Client: The target is a bacterial GNAT family N-acetyltransferase. What site does the 92-residue minibinder address?

Target sequence: MSAPDKSTWLSVDGDRLVGFAQLRWGAAPRCVPASSPGEIQRLYVVADWHGRGVAHELMNTCIDDLKRRGSDVVWLGVWERNPRAIAFYRKFGFVEVGEHVFPLGRDPQRDIVMMRALTR

Starting binder: RYLIKIRVDDVFEKLEPEFSEVVKFIEEIIDENGDLSEEEAEEIINKFEESIDKQLSNLPDEIAKLIKSFFILQLKAVLKNPKAFERFKVIF

Predicted structure:
Amino acid sequence: MSAPDKSTWLSVDGDRLVGFAQLRWGAAPRCVPASSPGEIQRLYVVADWHGRGVAHELMNTCIDDLKRRGSDVVWLGVWERNPRAIAFYRKFGFVEVGEHVFPLGRDPQRDIVMMRALTR
Amino acid sequence: RYLIKIRVDDVFEKLEPEFSEVVKFIEEIIDENGDLSEEEAEEIINKFEESIDKQLSNLPDEIAKLIKSFFILQLKAVLKNPKAFERFKVIF
């Protein structure tokens, strides 16, 4: 079986979706030194379920999946004006390593690039 | 509560690009007109939902419902605030 370049995890309560995460394996920004980087592309929790541990569960699942697949670093982009998300990622050992400006189109925006080592 | 891993397949390969095109379309309307009417938003959701239902018709109902919820929830978030949706990595 060929390794997929994406994975999607759904968090479900009963028959309802309460959150999800998307992982992607591909090129990382130059500020992320890695041999086999993996990306958390999205991590989302339904508003009614905020503060109930869903994001922690999804993050742990993402990290485990990335480790199982042999990624040496996980990275993500997070909006510079999202301090709650930045604080959440810091709790999981992510550190800021650079920034990324979106391509021209609408308003130019800045993401902070954060990363964490997975080989501990 | 439980977690499901969804493998990439032909259905996801078609739906993800289609979703991206819908997001681009929404962004262009808002960029040009400043806003999107409730009627336009409802029509976009309904059209995309029909495409999802068609493409998932051969899956078990429970799985199809979850995949549909996954895409529709994201689309509704885009319609509410396109800039915020593109920029946030954690929503709790």

Consultant: A surface of beta strands and neighboring helices and loops, mixing hydrophobic and charged residues. All structures and outcomes here are computed predictions, untested by experiment.

Client: The starting binder is the current lead. Its Phe88 rests on target Tyr44, and its Val90 on target Leu43 and Tyr89. How would p.Phe88Leu with p.Val90Ala change the interaction?

Consultant: It likely wouldn't change predicted binding, so neither edit is kept. Binder Leu88 meets target Arg42 and pairs backbones with target Leu43, while Ala90 only grazes the target. The new pairing may offset the lost packing.

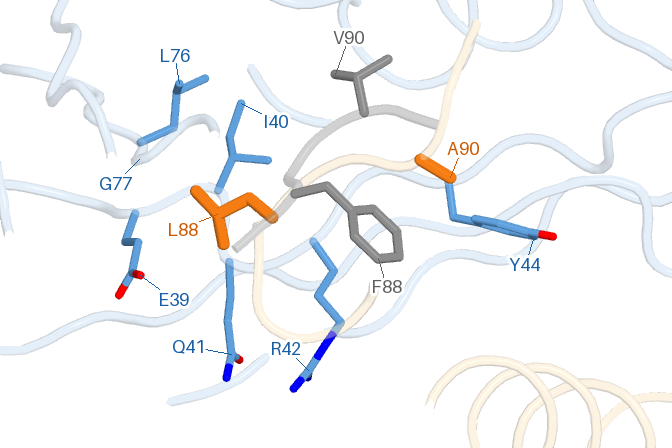
Edits p.Phe88Leu and p.Val90Ala near target Arg42 and Tyr44, with old side chains gray, new ones orange and target residues blue. Throughout, dashed lines are the polar contacts of just the one model drawn; some don't hold up in repeat predictions, and the text doesn't count them.

Client: Lys5, in the binder's first strand, touches target Trp9 and forms a salt bridge with target Asp65, close to target Arg68. After p.Lys5Tyr, does the binder bind more or less avidly?

Consultant: More avidly, the predictions suggest, and this mutant becomes the current lead. Binder Tyr5 hydrogen-bonds to target Ser11 and Glu57 and lies against target Leu58. A ring with a polar tip probably suits this mixed patch, and it removes a positive charge from beside the arginine.

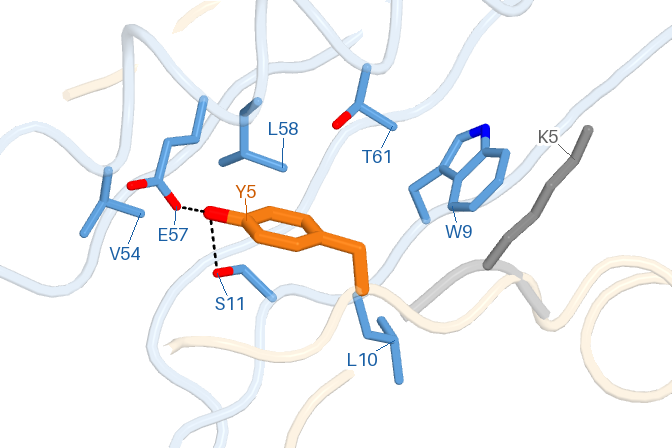
Edit p.Lys5Tyr with target Trp9, Ser11, Glu57 and Leu58.

Client: Tyr2, in the binder's opening loop, only brushes target Val12 and Asp13. Would p.Tyr2Ile make the binder better?

Consultant: Probably not; it looks worse in the prediction. Binder Ile2 makes a backbone hydrogen bond to target Asp13, but binder Leu3 leaves target Asp13 and Val18, and binder Tyr5 loses its bond to target Ser11. The cost seems to come from unsettled neighbors.

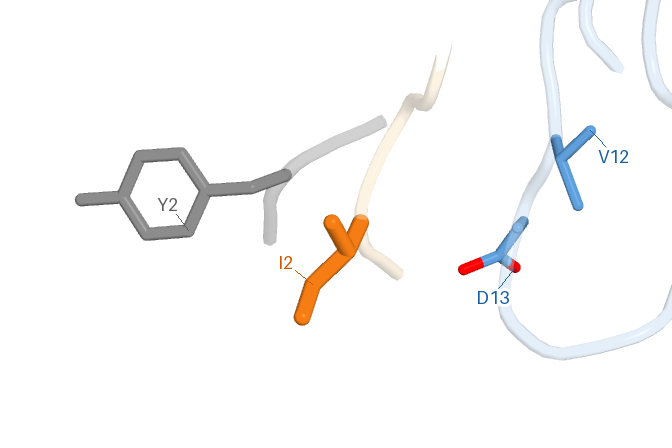
Edit p.Tyr2Ile beside target Val12 and Asp13.

Client: In that loop, Leu3 nestles among target Asp13, Val18, Trp49 and Val54. Lys83, in the binder's fourth helix, skims target Leu104. Would a mutant with p.Leu3Phe and p.Lys83Ala be preferred over the current lead?

Consultant: No, the current lead is predicted to bind better. Binder Phe3 moves to target Ser11, Glu57 and Leu58, and binder Tyr5 loses its bond to that serine. Binder Ala83 makes little contact. The larger ring may intrude on the tyrosine's patch, though the two edits aren't separated.

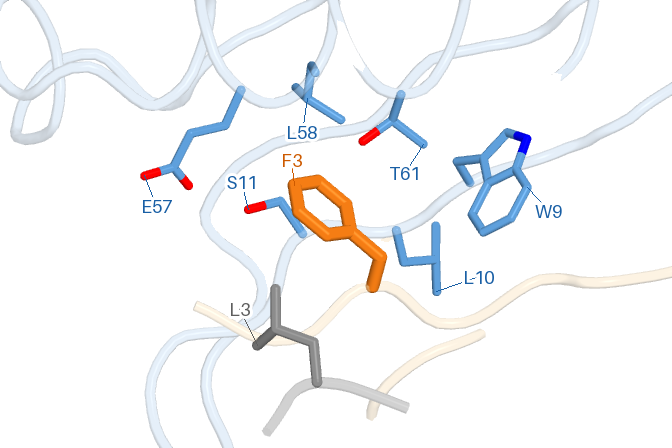
Edit p.Leu3Phe with target Ser11, Glu57 and Leu58.

Client: Binder Arg1 lightly touches target Trp49 and Arg52, and Leu73, in the binder's third helix, leans on target Tyr44. With p.Arg1His and p.Leu73Lys, is it a stronger binder or a weaker one?

Consultant: A weaker one, as modelled. Binder His1 settles against target Trp49, but binder Lys73 finds no lasting partner and the binder shifts position. Replacing a hydrophobic contact with a charge is a plausible cause, though either edit could contribute.

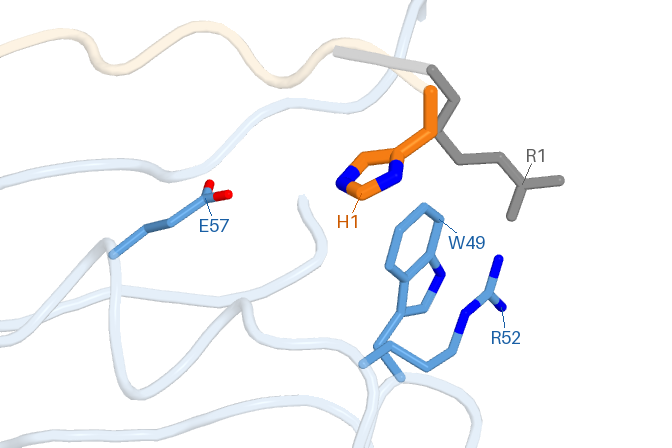
Edit p.Arg1His near target Trp49, Arg52 and Glu57.

Client: Glu62, in the binder's third helix, hardly reaches target Asp15. Lys89, in its second strand, just grazes target Gln41 and Arg42. How would p.Glu62Lys with p.Lys89His change the interaction?

Consultant: They are predicted to strengthen it, and both join the current lead. Binder Lys62 contacts target Asp15. Binder His89 hydrogen-bonds to the backbones of target Gln41 and Gly77 and to target Tyr89, which it also lies against; its own backbone bonds to target Asn82. The ring's polar network and the removal of an acid near another acid may both help.

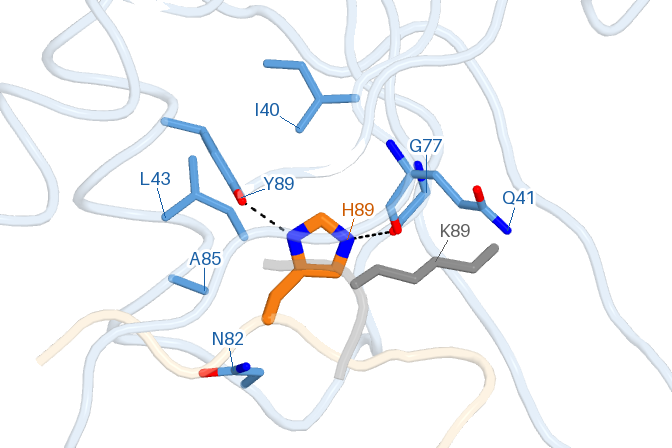
Edit p.Lys89His among target Gln41, Gly77, Asn82 and Tyr89.

Client: Ile6, in the binder's first strand, pairs backbones with target Leu10 and touches target Val12. After p.Ile6Val, is binding more or less avid?

Consultant: Less avid, by prediction. Binder Val6 keeps the backbone bond but no longer reaches target Val12, and binder Leu66 loses target Asp15. Valine suits strands well, so the missing carbon's reach is probably what matters.

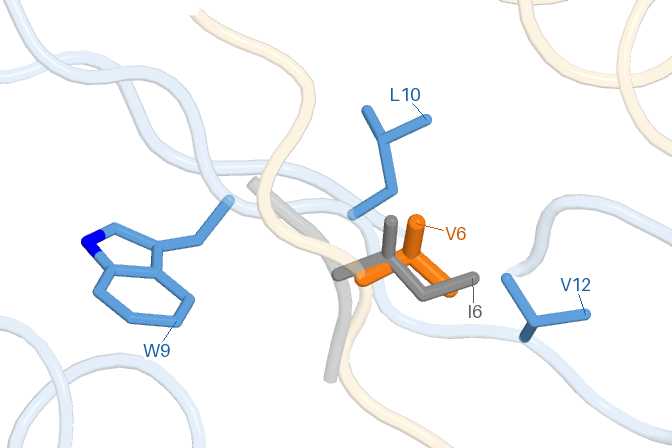
Edit p.Ile6Val with target Trp9, Leu10 and Val12.

Client: Ile91, in the binder's tail, sits among target Leu43, Ala55, Ala85, Phe88 and Tyr89. Would p.Ile91Val make the binder better?

Consultant: Probably not; predicted binding looks unchanged, so isoleucine stays. Binder Val91 only skims target Arg84 and Ala85, while binder Arg1 gains a salt bridge with target Asp13. The contacts don't readily explain why losing so much packing is tolerated.

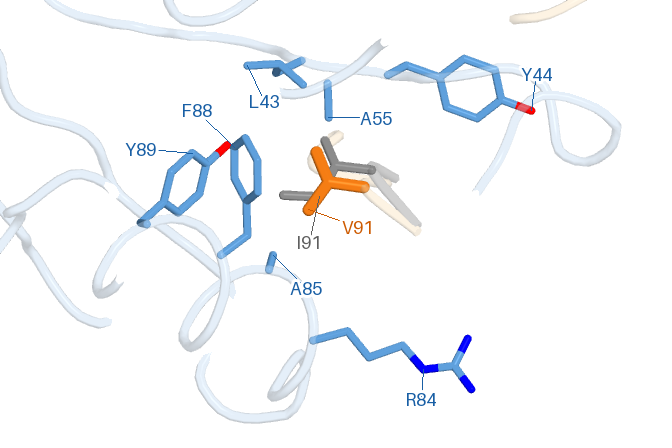
Edit p.Ile91Val amid target Leu43, Ala55, Ala85, Phe88 and Tyr89.

Client: Binder Arg7, in the first strand, lies on target Trp9, and binder Gln74, in the third helix, on target Phe20. Would a mutant with p.Arg7Glu and p.Gln74Met be preferred?

Consultant: No, the current lead is expected to bind far better. Binder Glu7 has no stable contact, binder Met74 touches target Phe20 and Arg42, and the pose moves. Arginine often stacks well on tryptophan, so losing that may hurt, but neither edit is isolated.

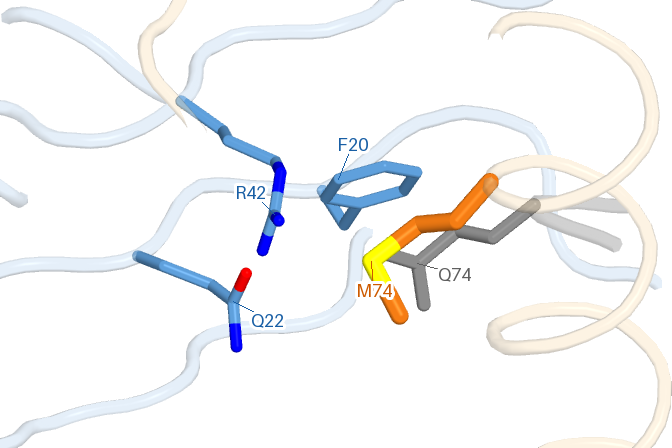
Edit p.Gln74Met with target Phe20, Gln22 and Arg42.

Client: Binder Leu3 contacts target Asp13, Val18, Trp49 and Val54, and Phe85, in the binder's fourth helix, rests on target Arg42. Do p.Leu3Met and p.Phe85Leu give a stronger binder or a weaker one?

Consultant: A weaker one, as computed. Binder Met3 keeps the hydrophobic partners but loses target Asp13, and binder Tyr5 loses its bond to target Ser11. Binder Leu85 meets target Arg42 through a backbone hydrogen bond instead. Either leucine's branched shape or the aromatic ring against arginine could be missed.

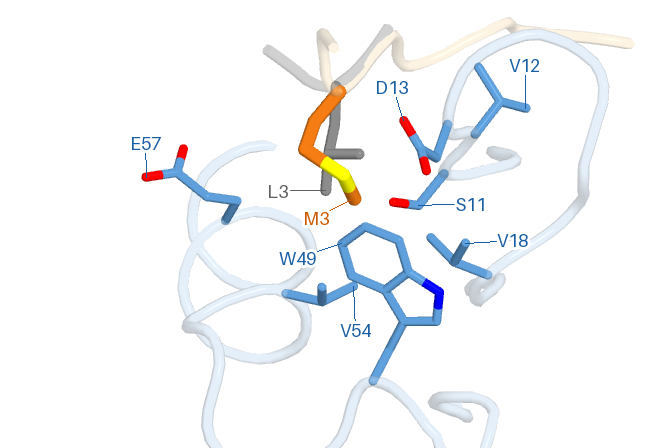
Edit p.Leu3Met with target Asp13, Val18, Trp49 and Val54.

Client: Arg87, in a binder loop, touches target Trp79, hydrogen-bonds to target Gln109 and forms a salt bridge with target Asp111. Binder Val90 pairs backbones with target Leu43 and Val45 and rests on target Tyr44. How would p.Arg87Tyr with p.Val90Ile change the interaction?

Consultant: Predicted binding stays about the same, so neither is kept. Binder Tyr87 lies against target Phe102 and Asp111, and binder Ile90 repeats the valine's contacts. Aromatic packing may make up for the lost polar bonds.

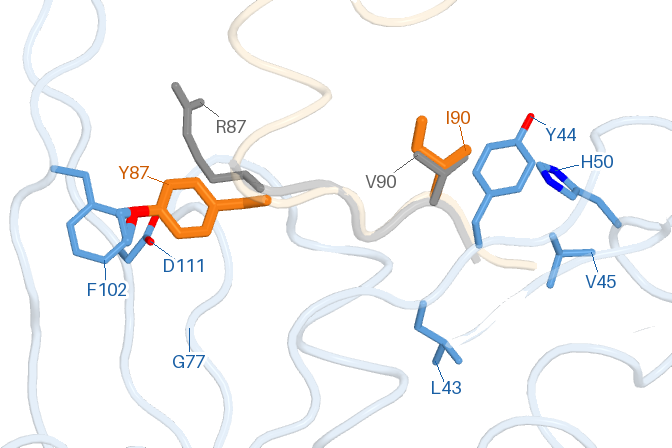
Edits p.Arg87Tyr and p.Val90Ile with target Leu43, Tyr44, Val45, Phe102 and Asp111.

Client: Back to binder Gln74, against target Phe20. After p.Gln74Asp alone, is binding more or less avid?

Consultant: Less avid, according to the prediction. Binder Asp74 forms a salt bridge with target Arg42 but gives up target Phe20, and binder Arg1 loses its hold on target Trp49 and Arg52. The new ion pair apparently doesn't repay those losses.

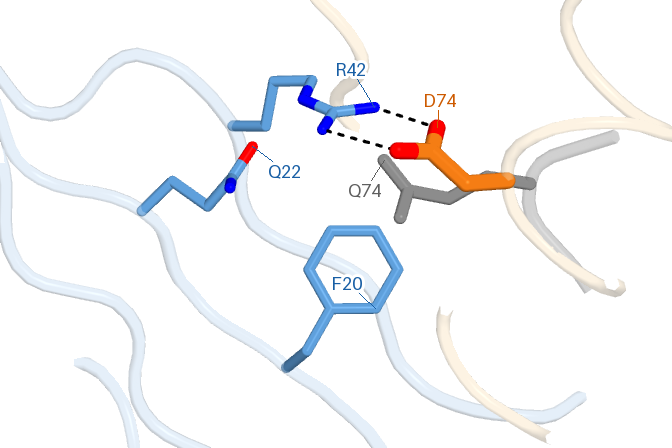
Edit p.Gln74Asp with target Phe20, Gln22 and Arg42.

Client: Ala77, in the binder's third helix, has no consistent partner, while binder Val90 runs alongside target Leu43, Tyr44 and Val45. Would p.Ala77Ile with p.Val90Asp make the binder better?

Consultant: Probably, yes, as modelled, and both join the current lead. Binder Ile77 reaches target Tyr44, binder Leu73 gains target Phe20, and binder Asp90 keeps the valine's backbone bonds and packing. Fuller hydrophobic cover of those two rings is the likely benefit, though the edits aren't separated.

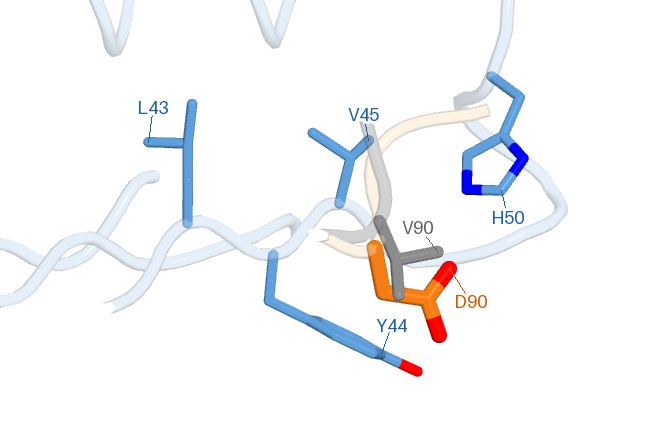
Edit p.Val90Asp beside target Leu43, Tyr44, Val45 and His50.

Client: Binder Lys83 touches target Leu104, and binder Arg87 now forms a salt bridge with target Glu39, near target Arg24. Would a mutant with p.Lys83Arg and p.Arg87Asn be preferred?

Consultant: No; neither design is predicted to bind better, so the current lead stays. Binder Arg83 spreads over target Phe102, Leu104 and Gln109 and pairs charges with target Asp111. Binder Asn87 touches target Gln41 and hydrogen-bonds to that same aspartate. One salt bridge may simply replace another.

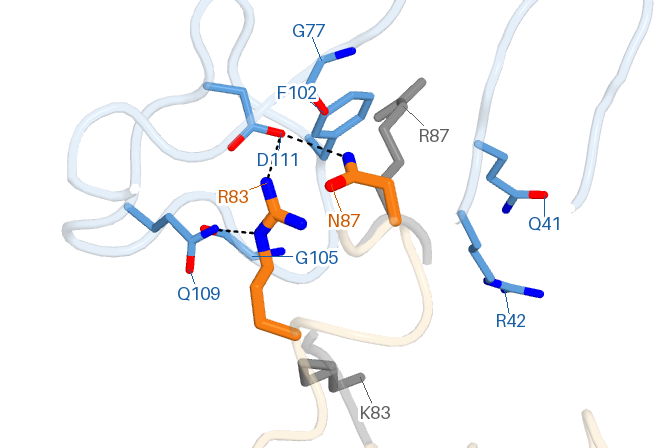
Edits p.Lys83Arg and p.Arg87Asn with target Gln41, Phe102, Gln109 and Asp111.

Client: Binder Arg7 lies on target Trp9, near target Arg68, and binder Gln74 on target Phe20. Do p.Arg7Gln and p.Gln74His give a stronger binder or a weaker one?

Consultant: A far weaker one, by prediction. Binder Gln7 keeps target Trp9 and hydrogen-bonds to target Ser7. Binder His74 trades target Phe20 for target Arg42, while binder Leu73 loses that phenylalanine and binder Phe85 stops packing against that arginine. The disrupted packing may explain it, though either edit could be responsible.

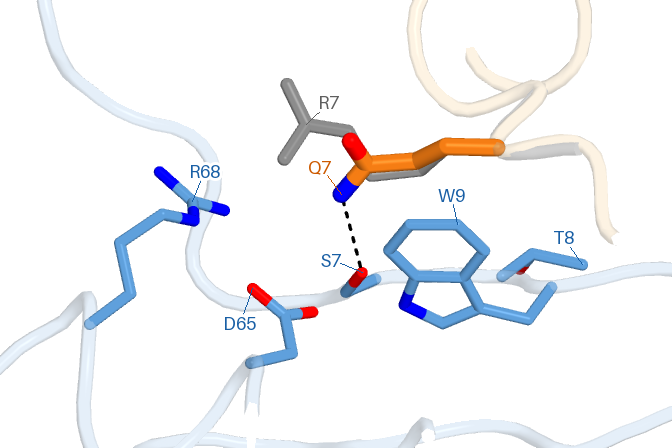
Edit p.Arg7Gln with target Ser7, Trp9 and Arg68.

Client: Binder Leu3 still sits among target Asp13, Val18, Trp49 and Val54. Binder Phe88 touches target Phe20, Arg42 and Tyr44 and pairs backbones with target Gln41 and Leu43. How would p.Leu3Lys with p.Phe88Trp change the interaction?

Consultant: They are predicted to weaken it greatly. Binder Lys3 only brushes target Val12, and binder Ile6 loses its packing. Binder Trp88 keeps the backbone bonds but loses target Phe20. A charge probably fits the leucine's mostly hydrophobic pocket poorly, though the bulkier ring may contribute.

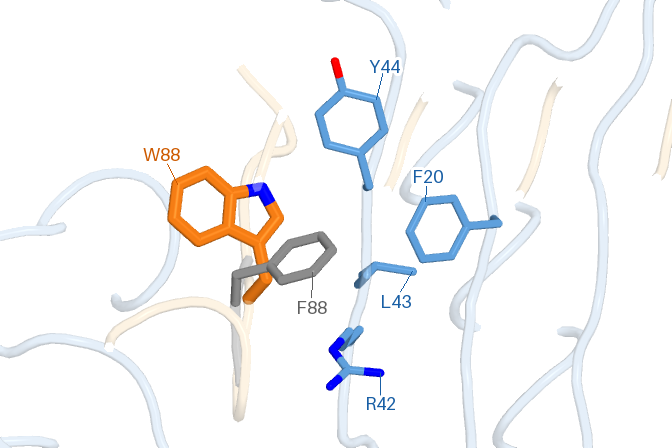
Edit p.Phe88Trp with target Phe20, Arg42, Leu43 and Tyr44.

Client: Which design is best overall?

Consultant: The one carrying p.Lys5Tyr, p.Glu62Lys, p.Ala77Ile, p.Lys89His and p.Val90Asp. It is predicted to bind far better than the start, with a confidently modelled interface.

Final binder: RYLIYIRVDDVFEKLEPEFSEVVKFIEEIIDENGDLSEEEAEEIINKFEESIDKQLSNLPDKIAKLIKSFFILQLKIVLKNPKAFERFHDIF

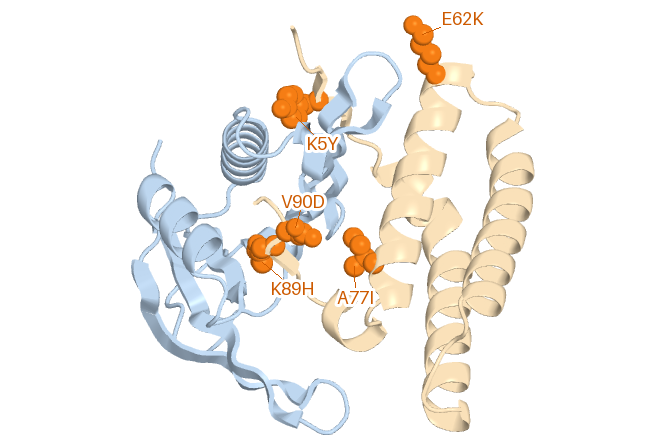
The whole final complex, with the target pale blue, the binder pale orange and side chains that differ from the start as orange spheres.

Client: What does this target want from a binder?

Consultant: The predictions favor two binder strands pairing with the target's backbone, one along target Thr8 to Val12, the other along target Gln41 to Val45. Around the first, they favor binder Leu3 in the mostly hydrophobic pocket, Tyr5 for its ring and hydroxyl, Ile6 for its reach and probably Arg7. The second appears to suit binder Phe88 and a hydrogen-bonding His89, while positions 90 and 91 are more tolerant.

On the binder's third helix, they favor hydrophobic residues at 73 and 77, with Gln74, covering target Phe20 and Tyr44, and lysine at 62 beside target Asp15. Several of these preferences rest on paired edits. The predictions argue against replacing binder Leu3, putting isoleucine at position 2, shortening binder Ile6, or placing charges at 73 or 74, even for a new salt bridge.